# Fitting a nanobody to a cupin barrel

A loop glutamate, held by several hydrogen bonds from the starting nanobody, marks this site on a Cupin 2 barrel domain-containing protein from Bacillota. All structures and outcomes here reflect a computed view of the interface rather than an experiment.

Target: MKVIKNISPINPMKINDIISNSSGSIASKAICNTESTDIRFFSYAKDESISKEFQEEDSIIYIIEGELKVLYDEENEKKEVTLKEGELIALPSNLNYGIYATKDSKSFNILVK

Starting nanobody: QLQLVESGGGLVQAGGSLRLSCTASGSAYQMGWFRQGPGKEREFVAVIFRRRGSTYYVDSVKGRFTISRDNAKNTLYLQMNSLKSEDTAVYYCAAKRGSFFGEKYWGKGTRVTVSS

Numbering is sequential along each chain, not an antibody scheme. Substitutions are always made in the working design, the best nanobody so far, and their contact partners always belong to the target.

## Design 1

Q: Ser54 hydrogen-bonds to target Glu56, and Lys96 forms a salt bridge with Glu53. What do Ser54Tyr and Lys96Arg do?

A: They are predicted to be severely damaging. No reliable complex emerges; tyrosine may be too bulky beside Glu56.

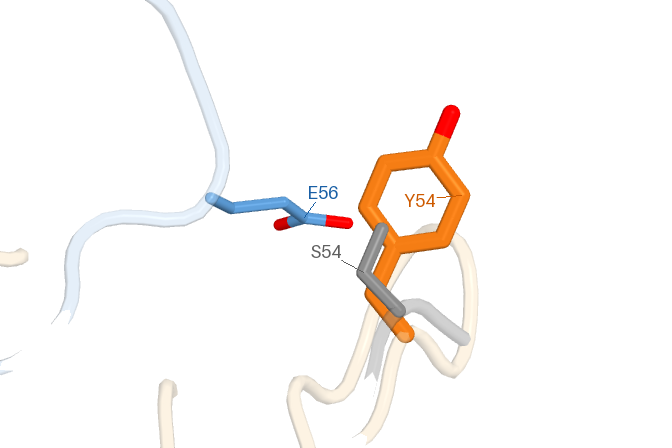
Ser54Tyr beside target Glu56, with the old side chain gray, the new orange and target residues blue. Each close-up shows one of several predicted models, with close polar atoms joined by dashes; the text goes by what most predictions agree on, which may be fewer bonds.

## Design 2

Q: Tyr29 hydrogen-bonds to target Glu56 and Glu57, and Arg52 to Glu56. How do Tyr29Arg and Arg52Asn fare?

A: The prediction is heavy damage. The nanobody's placement becomes uncertain, so contacts cannot explain why.

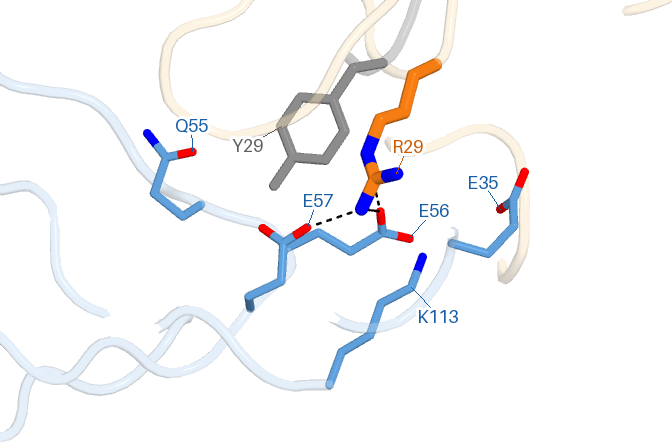
Tyr29Arg near target Glu56 and Glu57.

## Design 3

Q: Tyr56 lies against target Phe54 and Asn94, and Phe100 against a strand surface including Arg40, Phe42 and Leu111. What about Tyr56Trp with Phe100Ile?

A: This pair is predicted to be very damaging. Without a dependable structure, neither substitution can be singled out.

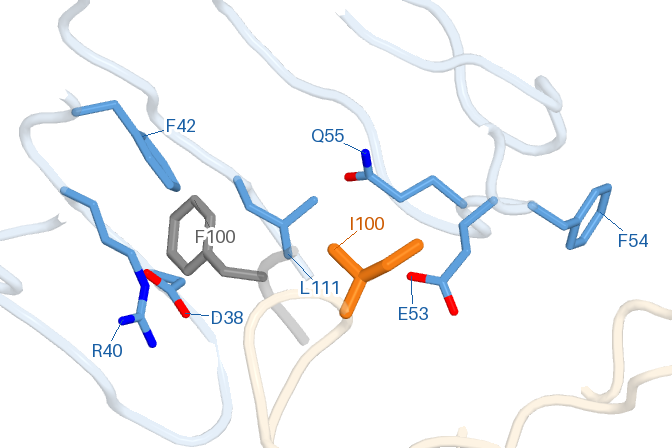
Phe100Ile near target Arg40, Phe42 and Leu111.

## Design 4

Q: Gly98 has no lasting contact, while Ser99 hydrogen-bonds to target Asp38. What follows from Gly98Asp and Ser99Pro?

A: They are predicted to be advantageous, and both enter the working design. Asp98 pairs with Arg40, while Pro99 touches Leu111 and bonds to Gln55 through its own backbone. Complementary charge and a stiffer loop may both contribute.

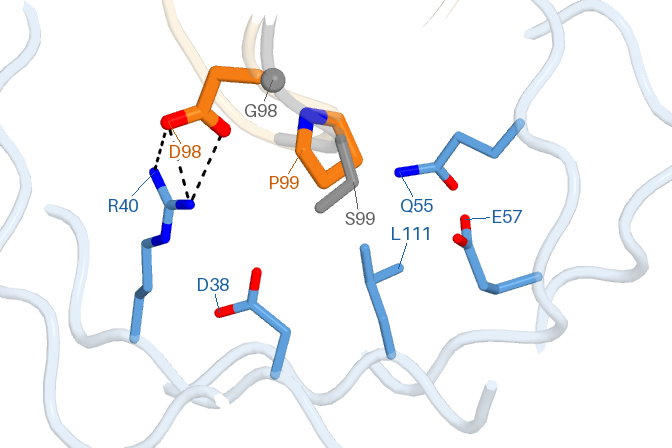
Gly98Asp and Ser99Pro near target Arg40, Gln55 and Leu111.

## Design 5

Q: Asp98 pairs with target Arg40, Pro99 touches Leu111, and Phe100 covers the strands. What do Asp98Glu, Pro99Ala and Phe100Trp change?

A: They are predicted to be tolerated, leaving the working design unchanged. Glu98 keeps the salt bridge and Trp100 reaches Ser59 and Ile61, but Ala99 only grazes the target. Gains and losses may cancel.

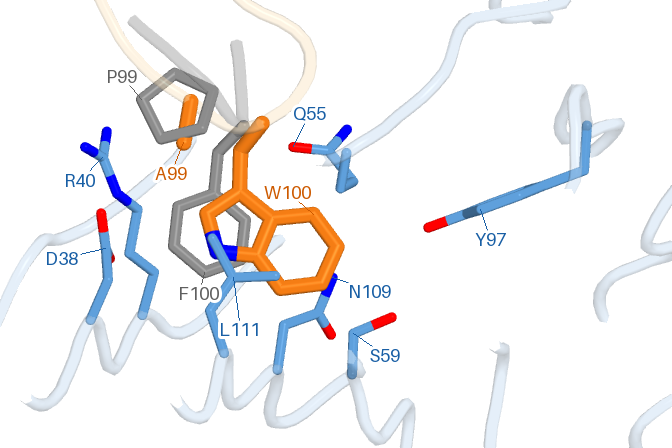
Phe100Trp and Pro99Ala near target Gln55, Ser59 and Leu111.

## Design 6

Q: Arg52 and Gly53 bond to target Glu56, Arg52 also to Lys113, and Lys96 pairs with Glu53. What about Arg52Lys, Gly53Tyr and Lys96His?

A: Damage is predicted. The backbone bonds to Glu56 survive, but Lys52 misses Lys113 and His96 offers Glu53 a hydrogen bond instead of a salt bridge. Mostly uncharged histidine may suit that acid less.

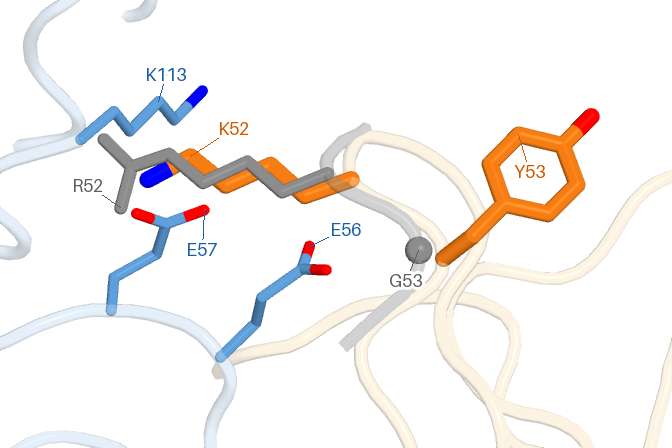
Arg52Lys and Gly53Tyr near target Glu56 and Lys113.

## Design 7

Q: Gln30 grazes target Glu53 and Phe54, Phe100 covers the strands, and Glu103 has no steady partner. How do Gln30Ala, Phe100Trp and Glu103Tyr fare?

A: The trio is predicted to be highly advantageous and joins the working design. Trp100 adds Gln55, Ile61 and Tyr97 as partners, Tyr103 rests against Glu53, and Ala30 makes no lasting contact. A larger ring and one less negative charge near Glu53 plausibly help, though neither effect is isolated.

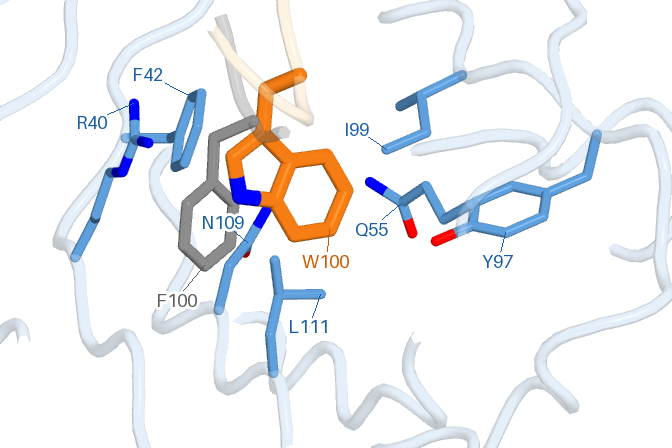
Phe100Trp near target Phe42, Gln55 and Tyr97.

## Design 8

Q: Tyr29 bonds to target Glu56 and Glu57, and Trp100 reaches Ile61 and Tyr97. What happens with Tyr29Ser and Trp100Phe?

A: Severe damage is predicted. All those contacts vanish, probably because both replacements are too short.

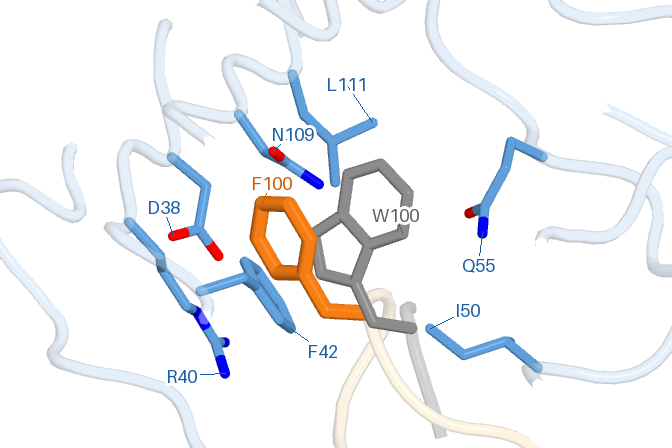
Trp100Phe near target Asp38, Arg40 and Phe42.

## Design 9

Q: Arg51 touches target Lys113, and Gly53's backbone bonds to Glu56. What do Arg51Tyr and Gly53Arg bring?

A: They are predicted to be damaging. Tyr51 gains contacts with Glu35 and Glu56, but binder positions 53 and 54 lose their hydrogen bonds to Glu56, suggesting a disturbed loop.

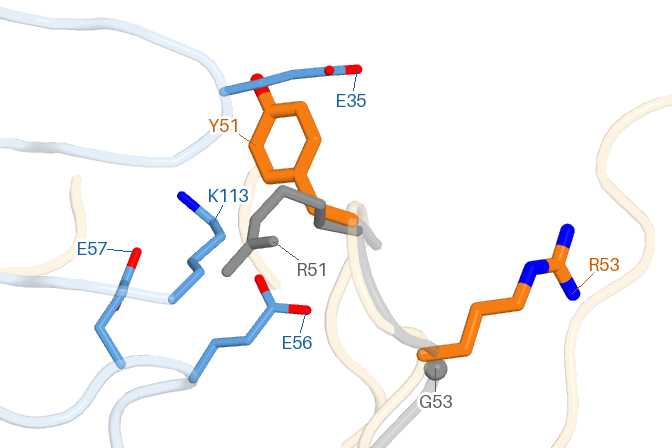
Arg51Tyr and Gly53Arg near target Glu35, Glu56 and Lys113.

## Design 10

Q: Tyr29 bonds to target Glu56 and Glu57, while Arg51 touches Lys113. What about Tyr29Lys with Arg51Tyr?

A: The predicted effect is strongly damaging. Lys29 pairs with Glu57 but approaches positive Lys113, and Tyr51 moves to Glu35. Repulsion, plus lost bonds from binder Gly53 and Ser54 to Glu56, may outweigh the new salt bridge.

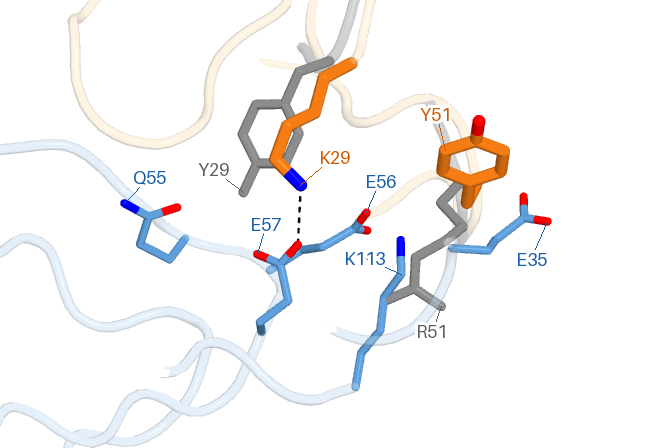
Tyr29Lys and Arg51Tyr near target Glu35, Glu57 and Lys113.

## Design 11

Q: Ser54 holds target Glu56, and Pro99 meets Gln55 and Leu111. How do Ser54Tyr and Pro99Ile fare?

A: They are predicted to be very damaging, with no trustworthy placement. Design 1 shares Ser54Tyr and this outcome, which casts suspicion on the tyrosine without proving it responsible.

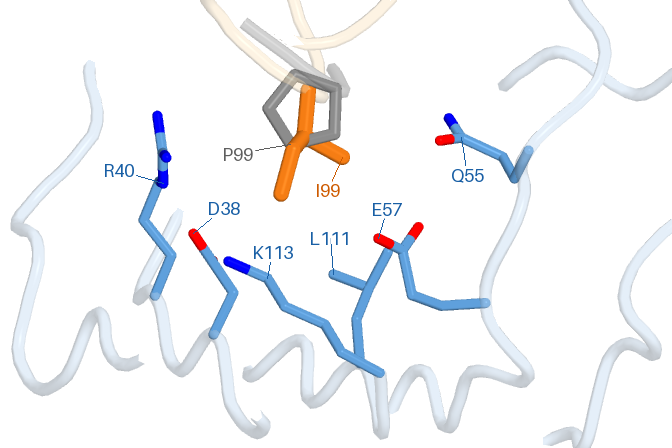
Pro99Ile near target Gln55 and Leu111.

## Design 12

Q: Asp98 pairs with target Arg40, and Pro99 meets Gln55 and Leu111. What follows from Asp98Glu and Pro99Ser?

A: The combination is predicted to be damaging. The salt bridge persists, but Ser99 trades proline's partners for Asp38, and binder Tyr29 loses contacts. A looser loop may be responsible.

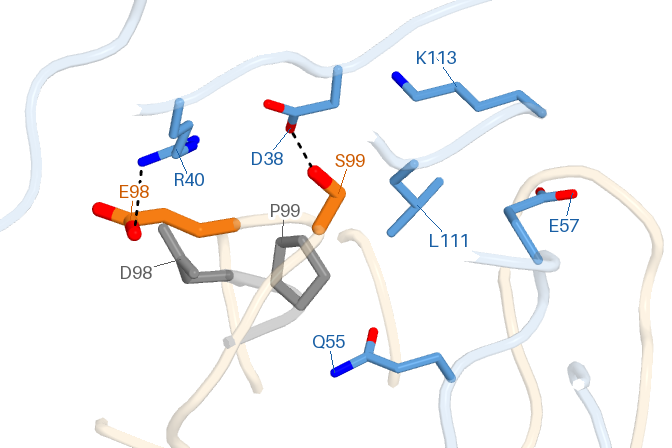
Pro99Ser and Asp98Glu near target Asp38, Arg40 and Gln55.

## Design 13

Q: Asp98 pairs with target Arg40, while Gly102 brushes Glu53. What do Asp98Tyr and Gly102Gln do?

A: Heavy damage is predicted. Tyr98 finds no steady partner, Gln102 adds little, and binder Trp100 loses Ile61 and Tyr97. The salt bridge may help seat the whole loop.

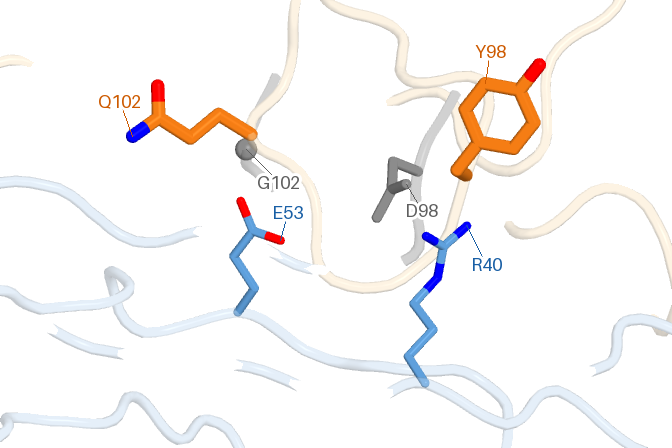
Asp98Tyr and Gly102Gln near target Arg40 and Glu53.

## Design 14

Q: Phe49 lies along target Phe54, Gln55 and Glu56, and Phe101 against Ile26, Ser28 and Phe42. What about Phe49Arg with Phe101Tyr?

A: They are predicted to be severely damaging. The nanobody shifts, with Arg49 pairing with Glu57 and Tyr101 meeting Phe42 and Ile50. The added charge pair apparently cannot replace the original aromatic packing.

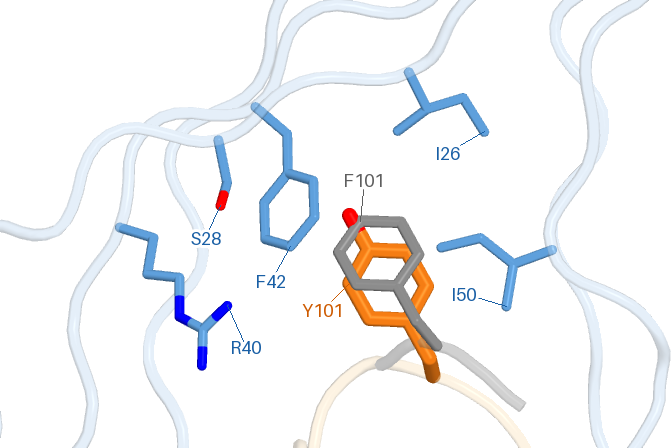
Phe101Tyr near target Ile26, Phe42 and Ile50.

## Design 15

Q: Gly53 bonds to target Glu56, Tyr56 bonds to Ser93, and Trp100 reaches Ile61 and Tyr97. How do Gly53Asn, Tyr56His and Trp100Met fare?

A: A damaging effect is predicted. Those contacts disappear, although His56 hydrogen-bonds to Asn94. Slender methionine probably covers the strands less fully than tryptophan.

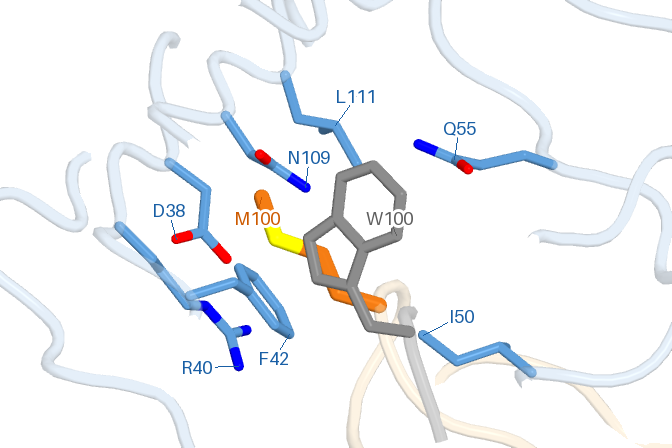
Trp100Met near target Arg40, Phe42 and Leu111.

## Design 16

Q: Phe49 lines target Phe54 through Glu56, and Trp100 spans the strands. What happens with Phe49Tyr and Trp100Ile?

A: The pair is predicted to be highly damaging. Tyr49 keeps its packing and adds a hydrogen bond, whereas Ile100 retains only Arg40, Phe42 and Leu111. Losing the broad ring seems the likelier cause.

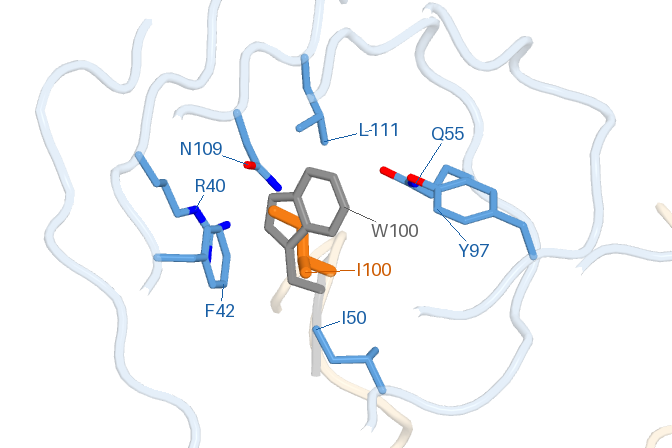
Trp100Ile near target Phe42, Tyr97 and Leu111.

## Design 17

Q: Tyr29 bonds to target Glu56 and Glu57, and Asp98 pairs with Arg40. What do Tyr29Ser and Asp98Glu bring?

A: They are predicted to be damaging. Glu98 keeps the salt bridge, so the likelier cost is Ser29 losing touch with the target. Design 8 shares Tyr29Ser and falls further, hinting that Trp100 matters too.

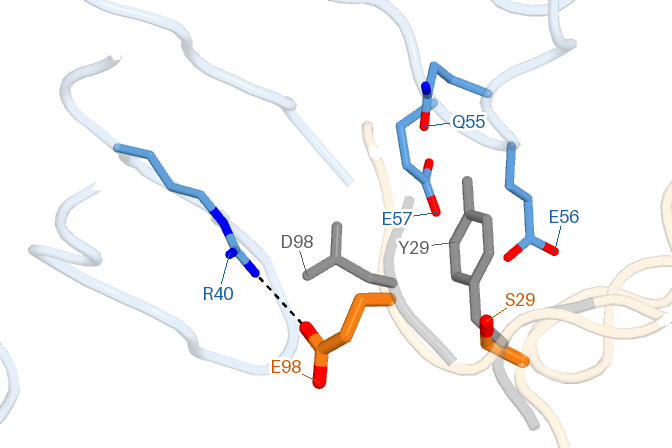
Tyr29Ser and Asp98Glu near target Arg40, Glu56 and Glu57.

## Design 18

Q: Pro99 meets target Gln55 and Leu111, and Trp100 spans the strands. What about Pro99Tyr with Trp100Phe?

A: Severe damage is the prediction. Tyr99 preserves proline's contacts, but Phe100 touches only Arg40 and Phe42. Its bulky neighbor may push the smaller ring out of place.

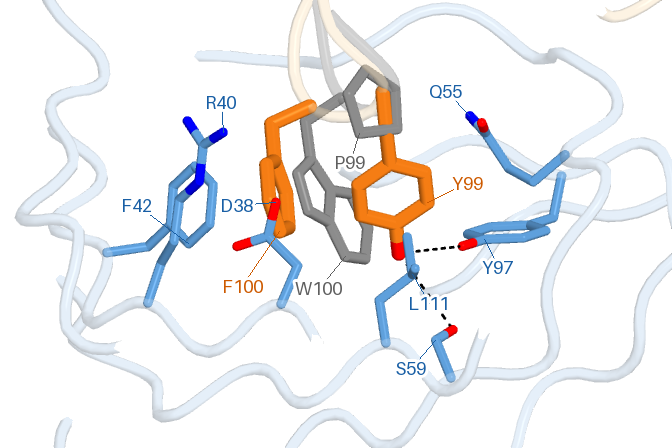
Trp100Phe and Pro99Tyr near target Arg40, Phe42 and Gln55.

## What this target wants

Design 7 is the best overall, carrying Gln30Ala, Gly98Asp, Ser99Pro, Phe100Trp and Glu103Tyr. It is predicted to be far better than the start, with moderate confidence in its interface.

Final nanobody: QLQLVESGGGLVQAGGSLRLSCTASGSAYAMGWFRQGPGKEREFVAVIFRRRGSTYYVDSVKGRFTISRDNAKNTLYLQMNSLKSEDTAVYYCAAKRDPWFGYKYWGKGTRVTVSS

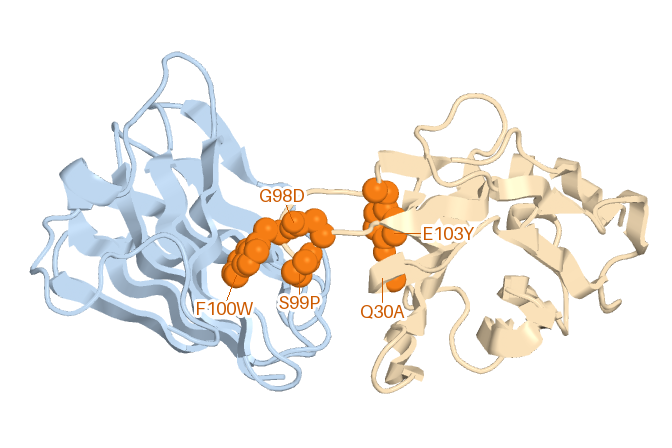
The final complex, with the target pale blue, the binder pale orange and substituted side chains as orange spheres.

Because substitutions come in groups, individual preferences remain inferences. Against the target's strands, the predictions favor a broad tryptophan at binder position 100, flanked by Pro99 and Phe101, with an acid at 98 facing target Arg40.

Along the target's acidic loop, they favor binder Tyr29 for reach and hydrogen bonding, aromatic Phe49 and Tyr56 against target Phe54, and Lys96 and Tyr103 beside target Glu53. Binder Arg52, Gly53 and a small, polar Ser54 hold target Glu56, largely through their backbone.

They disfavor bulk at binder positions 54 and 99, smaller side chains at 29 and 100, and new salt bridges gained at the expense of aromatic packing or the hydrogen bonds around target Glu56.